# A nanobody against WD repeat-containing protein 60

Let's begin with the surface our nanobody covers: a patch of WD repeat-containing protein 60, from Neognathae, made of short strands, neighbouring loops and part of a helix.

Here is the target: MELNSSLFPKDVRLRIPQTLTVKFLPSDPNHFIVGTNIGLVGHGTRHDLKVLPKLFRPQEGGMRSISINAIDFFPFGKSLFLVGCSDGSIRLHQMTSEYPLMQWNDSTNGQPVIALQWALTRPAVFFVLDASSNIYIWDLLENDLFPVAKQTVPSENVTTMALLGEPEKTNGLLGIVLANNSGEIDIHCVKKKWALPQPEESEKLNWILLRSC

And here is the starting nanobody: AVQLQASGGGFVQPGGSLRLSCAASGFTDRIYGDGWFRQAPGKEREFVSAIDWNGDITYYADSVKGRFTISRDNSKNTVYLQMNSLRAEDTATYYCARRTRRSSGSRSLTDGYDVWGQGTQVTVSS

Here is the predicted structure of the unmutated complex.
Amino acid sequence: MELNSSLFPKDVRLRIPQTLTVKFLPSDPNHFIVGTNIGLVGHGTRHDLKVLPKLFRPQEGGMRSISINAIDFFPFGKSLFLVGCSDGSIRLHQMTSEYPLMQWNDSTNGQPVIALQWALTRPAVFFVLDASSNIYIWDLLENDLFPVAKQTVPSENVTTMALLGEPEKTNGLLGIVLANNSGEIDIHCVKKKWALPQPEESEKLNWILLRSC
Amino acid sequence: AVQLQASGGGFVQPGGSLRLSCAASGFTDRIYGDGWFRQAPGKEREFVSAIDWNGDITYYADSVKGRFTISRDNSKNTVYLQMNSLRAEDTATYYCARRTRRSSGSRSLTDGYDVWGQGTQVTVSS
């Protein structure tokens, strides 16, 4: 019998917390973000710095057991990060706020998010891999409700996705590396429309993020 | 005035097929996506399917995956729902809906539809 079940969500208290991912803030690696198998996203520091917020919470409190499978920092100078979850949800947080700027509850129609990463050449674009080997492309300038592309990868059980490119270069060269559970690796070029930045893209993205608050 | 008009409902035997249409008129502003919902008597309205503006990205409720197909023809300003292998539990009033605004806060396939069509009745019975 759980003596304190009324104080906390049942599924959170029934599971042993485990760290699933750790990502360091690129501009100041004394800060890092930790994702757990119980839905907690924590703000850690190397030197016991007193920082707020301590936790990054979903927009609406979920009562389900959720694993935090992926975290990726924005590569273009802002302290933003994406969080990808086992229930298919995605959140966009800034380091200074406990609650997300944007949250998508149905991004993969219920499939677990396995990986996600910002496009290294386009501030408004990020890529999502789900557990059914679907790759989703998001372009927040075009649509903040739906991905702008979805592709099922022919190789079964894609487990790893990584982007290749240089954030400081705007030449439109963006590669994607996919690996499956048998160790096969494929490398693809990303189409120019998702690799080449749009005019004033960062300013346009800032407007979208401000309107979402 | 913006309007969505759903049609194509009717009576059909189990295992049969129907195609619903949702004709859009009066929309001059940006569109973010469209969806189909259904409501059986005495039940809450439930999500059936959604499609993005380009028609490239589709989502389905688990109860209809593999049997229903959402599509759009932007030259006719129409969204379709092809319903195959119909079952008695598919009996409901079907509604189409459209998102014309960016969401504030959480974004869900079931929320944020600001324009709704009139329902069209689908009845599956022997």
């Amino acid at each position: 019998m759980e003596l304190n079940s009324s104080l906390f969500p049942k599924d959170v208290r029934l599971r042993i917390p485990q760290t699933l991912t750790v990502k360091f803030l690129p501009s100041d690696p004394n800060h890092f973000i930790v994702g757990t198998n119980i839905g907690l996203v924590g703000h850690g520091t190397r030197h016991d710095l007193k920082v707020l917020p301590k936790l990054f919470r979903p927009q609406e409190g979920g009562m389900r057991s959720i694993s935090i499978n992926a975290i990726d920092f924005f590569p273009f100078g802002k302290s933003l990060f994406l969080v990808g979850c086992s229930d298919g949800s995605i959140r966009l947080h800034q380091m200074t706020s406990e609650y997300p700027l944007m949250q998508w509850n149905d991004s993969t129609n219920g499939q677990p998010v396995i990986a996600l990463q910002w496009a290294l050449t386009r501030p408004a674009v990020f890529f999502v891999l789900d557990a059914s080997s679907n790759i989703y492309i998001w372009d927040l300038l075009e649509n903040d409700l739906f991905p702008v592309a979805k592709q099922t990868v022919p190789s079964e059980n894609v487990t790893t996705m990584a982007l290749l490119g240089e954030p400081e270069k705007t030449n439109g060269l963006l590669g994607i590396v996919l690996a499956n559970n048998s160790g096969e690796i494929d490398i693809h070029c990303v189409k120019k429309k998702w690799a080449l930045p749009q005019p004033e893209e960062s300013e346009k993205l800032n407007w979208i993020l401000l309107r979402s608050c | 005035a913006v309007q969505l008009q759903a049609s194509g409902g009717g009576f059909v035997q189990p295992g049969g097929s129907l195609r619903l249409s949702c004709a859009a008129s009066g929309f001059t502003d940006r569109i973010y996506g469209d969806g189909w919902f259904r409501q059986a008597p005495g039940k809450e309205r439930e999500f059936v399917s959604a499609i993005d503006w380009n028609g490239d990205i589709t989502y389905y409720a688990d109860s209809v995956k593999g049997r229903f197909t959402i599509s759009r023809d932007n030259s006719k300003n129409t969204v379709y729902l092809q319903m195959n292998s119909l079952r008695a539990e598919d009996t409901a009033t079907y509604y189409c809906a459209r998102r014309t605004r960016r969401s504030s806060g959480s974004r869900s396939l079931t929320d944020g539809y600001d324009v709704w069509g009139q329902g069209t009745q689908v009845t599956v019975s022997s």

Numbering runs sequentially along each chain, without an antibody scheme. Every structure and binding outcome here is a computer prediction, not a measurement.

At the start, the binder's CDR1 meets target E142 and N143, CDR2 lies over F146 and P147, and CDR3 reaches W104, D144 and L145. Each design adds mutations to the best so far, which we'll call the working design, and is compared with it.

## 1. Positions 57 and 106

We start with I to W at position 57 and S to Q at position 106, and the design scores below the original. In CDR2, I57 rests against target P147 and K150, while S106 in CDR3 only grazes target Q59. The mutant cannot be placed reliably, so its contacts offer no explanation.

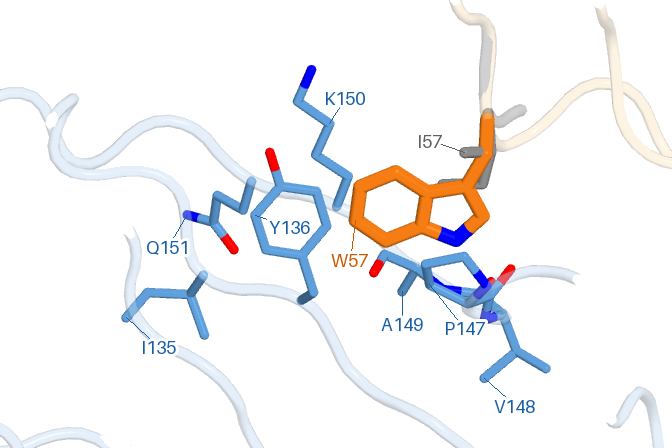
I to W at position 57, overlaid on the earlier pose, with the old side chain gray, the new one orange and target residues, including P147 and K150, blue. The close-ups each come from a single predicted structure, whose polar contacts are dashed; some don't hold up in repeat predictions, and the text doesn't count them.

## 2. Positions 30 and 109

Next come R to S at position 30 and L to I at position 109. Predicted affinity is lower. R30 in CDR1 leans on target E142 and hydrogen-bonds to its backbone, whereas L109 in CDR3 has no stable partner. Serine may lack the reach, but there is no dependable pose to check.

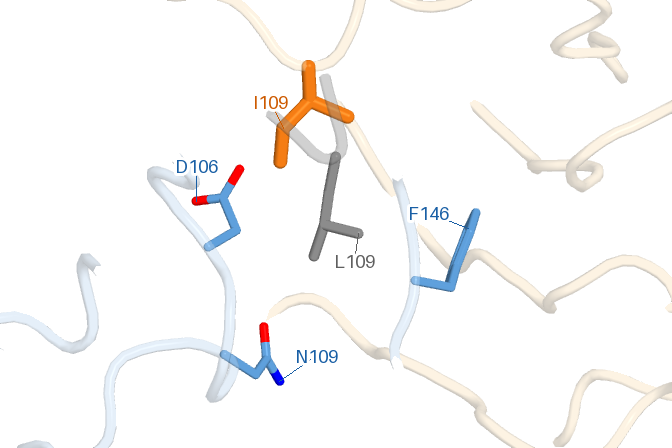
L to I at position 109, overlaid on the earlier pose near target D106, N109 and F146.

## 3. Positions 57 and 111

I to V at position 57, with D to T at position 111, is expected to help. The smaller valine keeps target P147 and K150 and adds A149, suggesting a comfortable fit. Position 111 in CDR3 makes no lasting contact either way, though removing its charge could matter. Both mutations enter the working design.

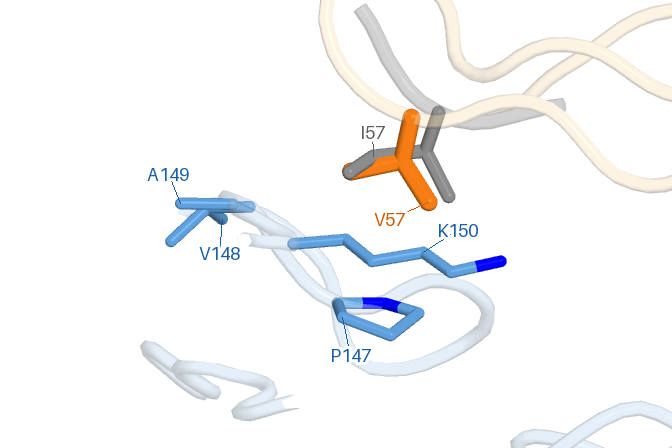
I to V at position 57, beside target P147, A149 and K150.

## 4. Positions 106 and 109

Now take S to T at position 106 and L to P at position 109. This scores above the working design, where S106 by now hydrogen-bonds to target E60 and Q103, and L109 touches target D106 and F146.

Threonine keeps the E60 bond and packs against target Q103 and N105. Proline still touches D106 but loses a backbone hydrogen bond to it, along with the F146 contact, and binder V57 releases target K150. Perhaps a stiffer CDR3 outweighs those losses. We carry both mutations forward.

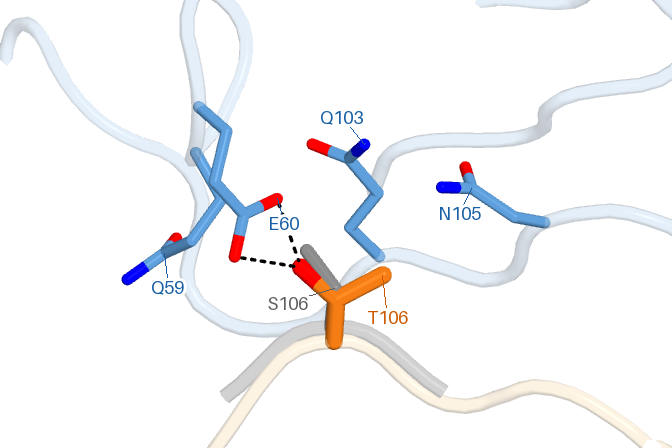
S to T at position 106, beside target E60, Q103 and N105.

## 5. Positions 32 and 33

With Y to D at position 32 and G to I at position 33, predicted affinity is far lower. In CDR1, Y32 lies against target N143 and L145, its backbone bonding to N143, and G33 just brushes target F146. No reliable pose emerges; losing the ring or crowding the glycine's space could be responsible.

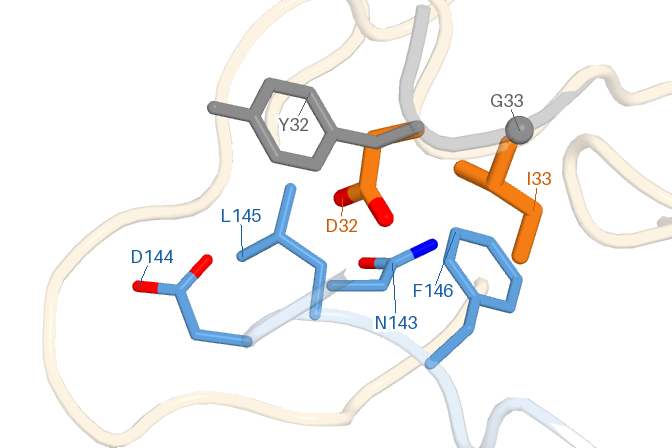
Y to D at position 32 and G to I at position 33, overlaid on the earlier pose near target N143, L145 and F146.

## 6. Positions 52 and 109

D to P at position 52 and P to S at position 109 are expected to hurt greatly. Binder D52 sits against target F146, and binder P109 against target D106. The mutant's placement is uncertain. Adding one proline and removing another may reshape both loops.

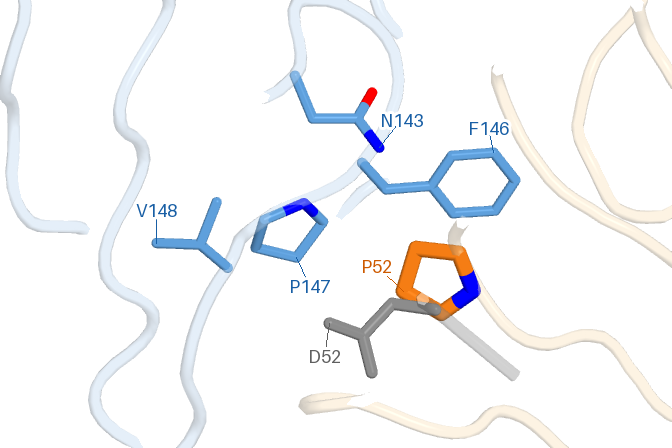
D to P at position 52, beside target F146, P147 and V148.

## 7. Positions 50 and 54

Here we have A to W at position 50 and N to Y at position 54, which scores far below the working design. In CDR2, A50 scarcely reaches target F146, and N54 hydrogen-bonds to target E142. Two large rings may not fit, although we have no trustworthy pose to show it.

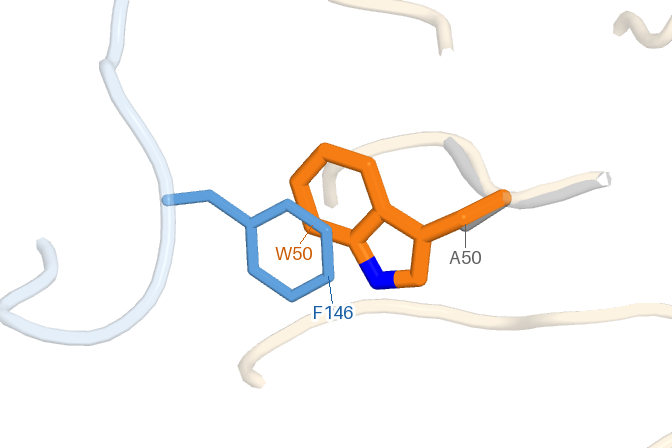
A to W at position 50, overlaid on the earlier pose near target F146.

## 8. Positions 54 and 57

N to S at position 54, plus V to I at position 57, is expected to reduce affinity sharply. The binder sits differently: position 54 leaves target E142 for Q94 and T96, and position 57 leaves target P147 and A149 for N206, L209 and L210. Such a move after modest mutations suggests that the earlier pose is easily unsettled.

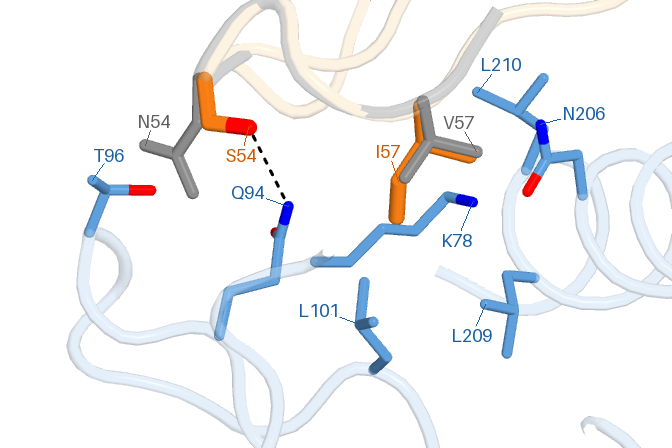
V to I at position 57 and N to S at position 54, with the old binder overlaid on the new pose near target Q94, T96, N206, L209 and L210.

## 9. Positions 54 and 59

After N to T at position 54 and Y to W at position 59, predicted affinity is much lower. Threonine loses the bond to target E142. Binder Y59 packs against target S107, N109 and F146 and bonds to the S107 backbone. Tryptophan retains N109 and F146 and adds P147, but bonds to the target's D106 backbone instead. Either altered bond could contribute.

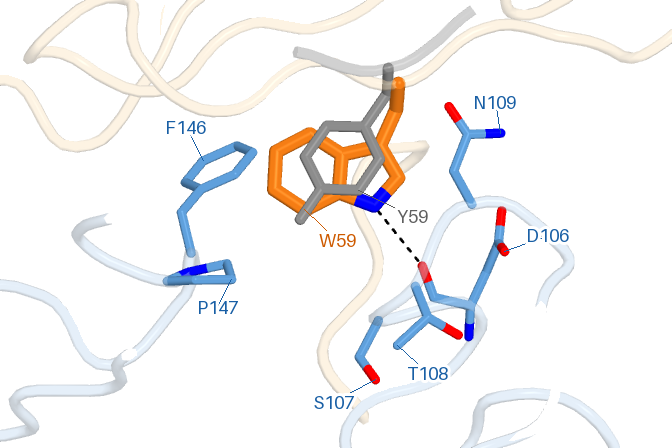
Y to W at position 59, beside target D106, S107, N109 and F146.

## 10. Positions 59 and 107

Y to L at position 59 with R to G at position 107 scores far below the working design. In CDR3, R107 pairs its backbone with target Q103 and N105, covers W104 and L145, forms a salt bridge with D144 and bonds to S212. Glycine removes that side chain, and leucine lacks tyrosine's ring and hydroxyl. Without a credible pose, we cannot say which matters more.

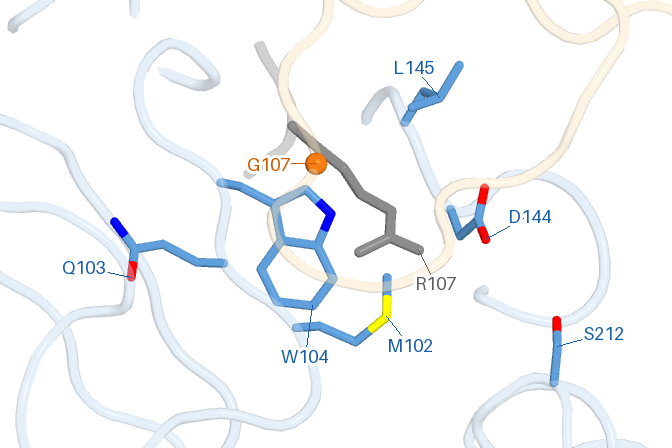
R to G at position 107, beside target W104, D144, L145 and S212.

## 11. Positions 52 and 99

Consider D to N at position 52 and R to I at position 99. Predicted affinity is higher. Binder N52 stays on target F146 and gains a hydrogen bond to the P147 backbone, plausibly because an amide can donate one where a carboxylate cannot. In CDR3, I99 keeps target F146 while giving up L145. Both mutations remove charge beside a hydrophobic ring, which may suit it.

Nearby, binder W53 gains target N143, binder N54 switches from target E142 to the V148 backbone, and binder R30 loses some contact with target L141 and E142. This becomes the working design.

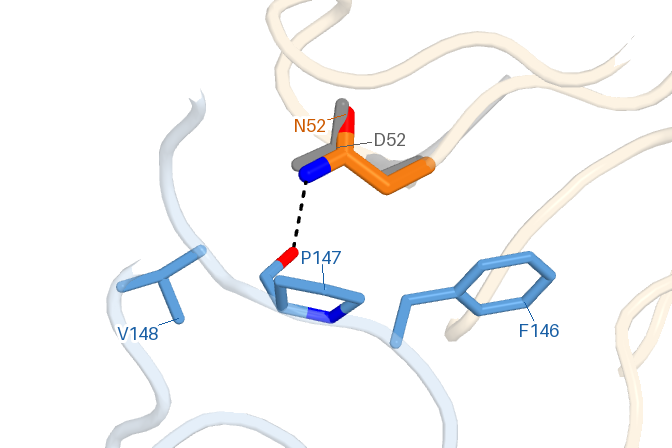
D to N at position 52, beside target F146, P147 and V148.

## 12. Positions 59 and 102

Y to Q at position 59 and R to N at position 102 are expected to hurt badly. Glutamine keeps target N109 and bonds to the D106 backbone, but loses S107 and F146. In CDR3, asparagine gives up arginine's salt bridge to target D144 and its packing against I208. New contacts from binder R30 and A50 apparently cannot compensate.

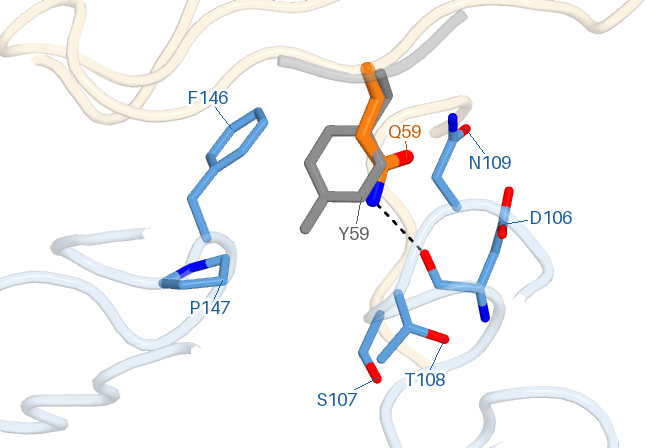
Y to Q at position 59, beside target D106, S107, N109 and F146.

## 13. Positions 30 and 57

The design with R to Y at position 30 and V to W at position 57 scores below the working design. Binder Y30 preserves the bond to target E142. Tryptophan, though, spreads onto target S107, Y136 and F146, while binder Y59 loses S107 and F146. The larger residue seems to displace its neighbour.

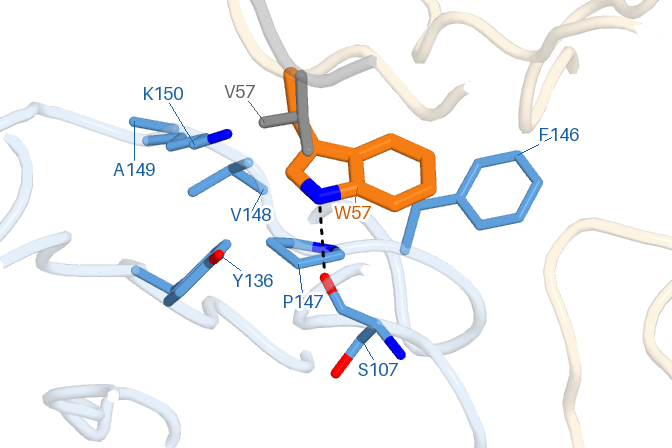
V to W at position 57, beside target S107, Y136, F146 and P147.

## 14. Positions 59 and 107

Pair Y to Q at position 59 with R to V at position 107, and predicted affinity is far lower. Glutamine bonds to the target backbone at D106, S107 and N109, yet no longer covers F146. Valine keeps the backbone pairing and the packing against target W104 and L145, but loses M102, D144 and S212. The added hydrogen bonds appear not to repay those losses.

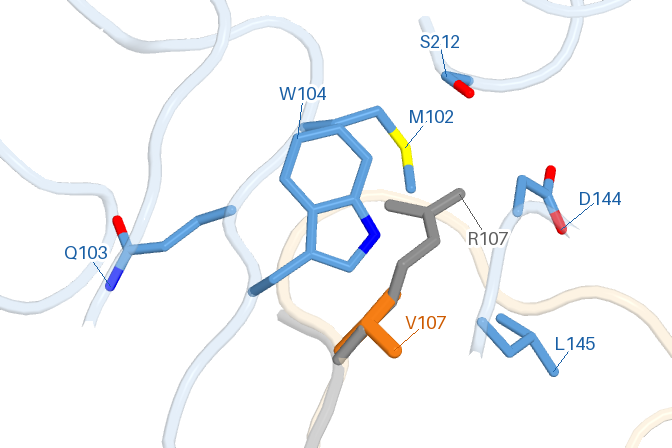
R to V at position 107, beside target W104, D144 and L145.

## 15. Positions 32 and 107

Y to E at position 32, together with R to H at position 107, is expected to reduce affinity. Glutamate trades packing against target N143 for another hydrogen bond, and brings negative charge toward an acidic loop. Histidine keeps the backbone pairing and touches target W104, L145 and F146, but loses the D144 salt bridge. Either mutation could carry the cost.

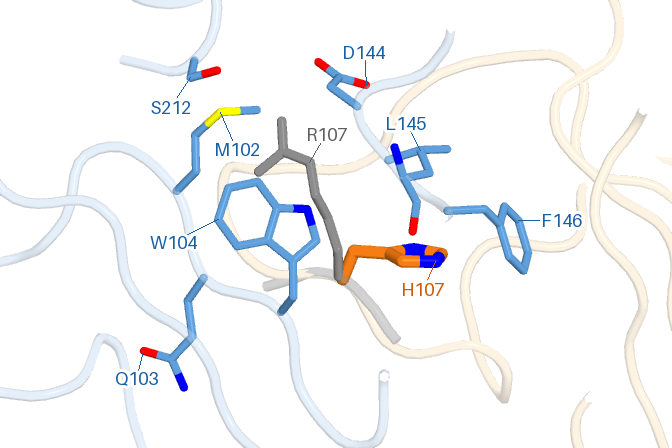
R to H at position 107, beside target W104, D144, L145 and F146.

## 16. Positions 56 and 107

With D to Y at position 56 and R to I at position 107, predicted affinity is essentially unchanged. Position 56 in CDR2 only skims target V148, A149 and K150, before and after. Isoleucine loses target M102, D144 and S212 but preserves the backbone pairing and the W104 and L145 packing. So this salt bridge may be dispensable, unless the tyrosine offsets its loss. The working design stays as it is.

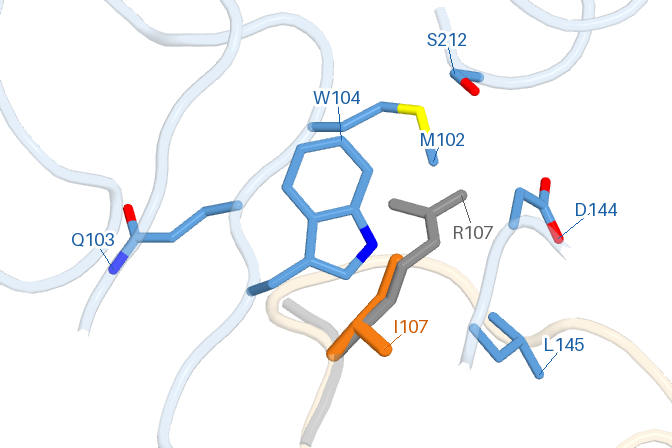
R to I at position 107, beside target Q103, W104, D144 and L145.

## 17. Positions 59 and 101

Y to K at position 59 with R to W at position 101 scores far below the working design. Lysine puts a flexible, charged chain where a ring meets target F146, and tryptophan adds bulk where CDR3 only glances off target L145. Either might disrupt the fit, but the pose is unresolved.

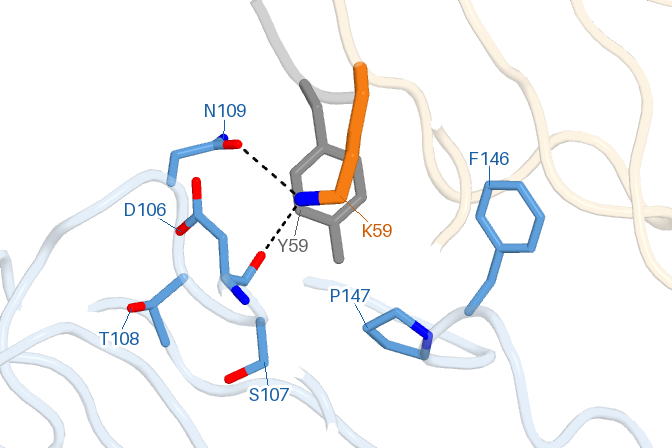
Y to K at position 59, beside target S107, N109 and F146.

## 18. Positions 59 and 99

Y to D at position 59 and I to V at position 99 are expected to reduce affinity greatly. Both original side chains rest on target F146, and both replacements are shorter. They may leave that ring poorly covered, though no convincing pose is available to confirm it.

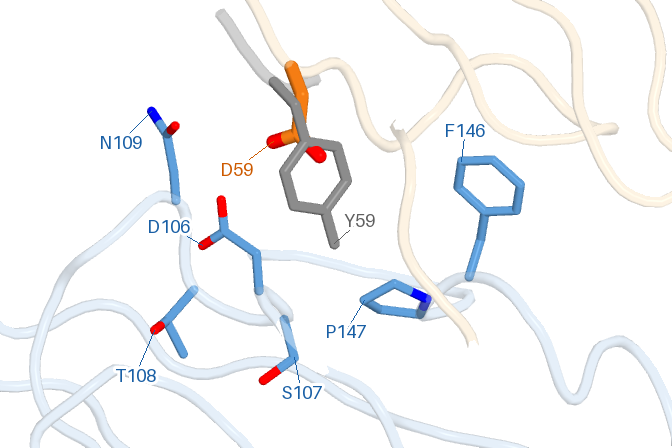
Y to D at position 59, beside target S107, N109 and F146.

## What this target wants

The best overall is design 11, which scores far above the start and has a confidently predicted interface. Its new residues are N52, V57, I99, T106, P109 and T111.

Here is its sequence: AVQLQASGGGFVQPGGSLRLSCAASGFTDRIYGDGWFRQAPGKEREFVSAINWNGDVTYYADSVKGRFTISRDNSKNTVYLQMNSLRAEDTATYYCARITRRSSGTRSPTTGYDVWGQGTQVTVSS

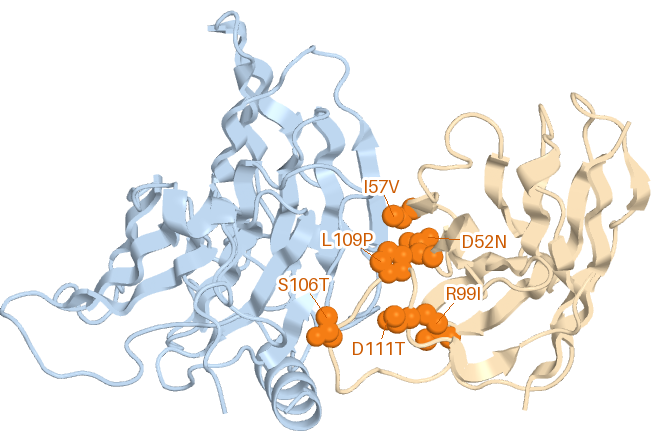
The whole final complex, with the target pale blue, the binder pale orange and side chains that differ from the start as orange spheres.

Mutations come in pairs throughout, so lessons about single positions are inferences. The predictions favor surrounding target F146 with uncharged binder side chains: an amide at 52 that can bond to the target backbone, a hydrophobic isoleucine at 99, and tyrosine at 59. Every design replacing that tyrosine scores far lower, suggesting that its ring and hydroxyl work together. Next door, they favor a compact valine at 57, against target P147 and A149.

In CDR3, they favor threonine at 106 and proline at 109, flanking a residue at 107 that pairs with the target backbone and covers target W104 and L145. Arginine does this, and isoleucine may serve too. The best design also retains binder Y32 against target N143 and L145, and the salt bridge from binder R102 to target D144.

Finally, the predictions argue against replacing binder Y59, adding bulky rings at 50, 54 or 57, putting proline at 52, or placing an acidic side chain at 32, near the target's own E142 and D144.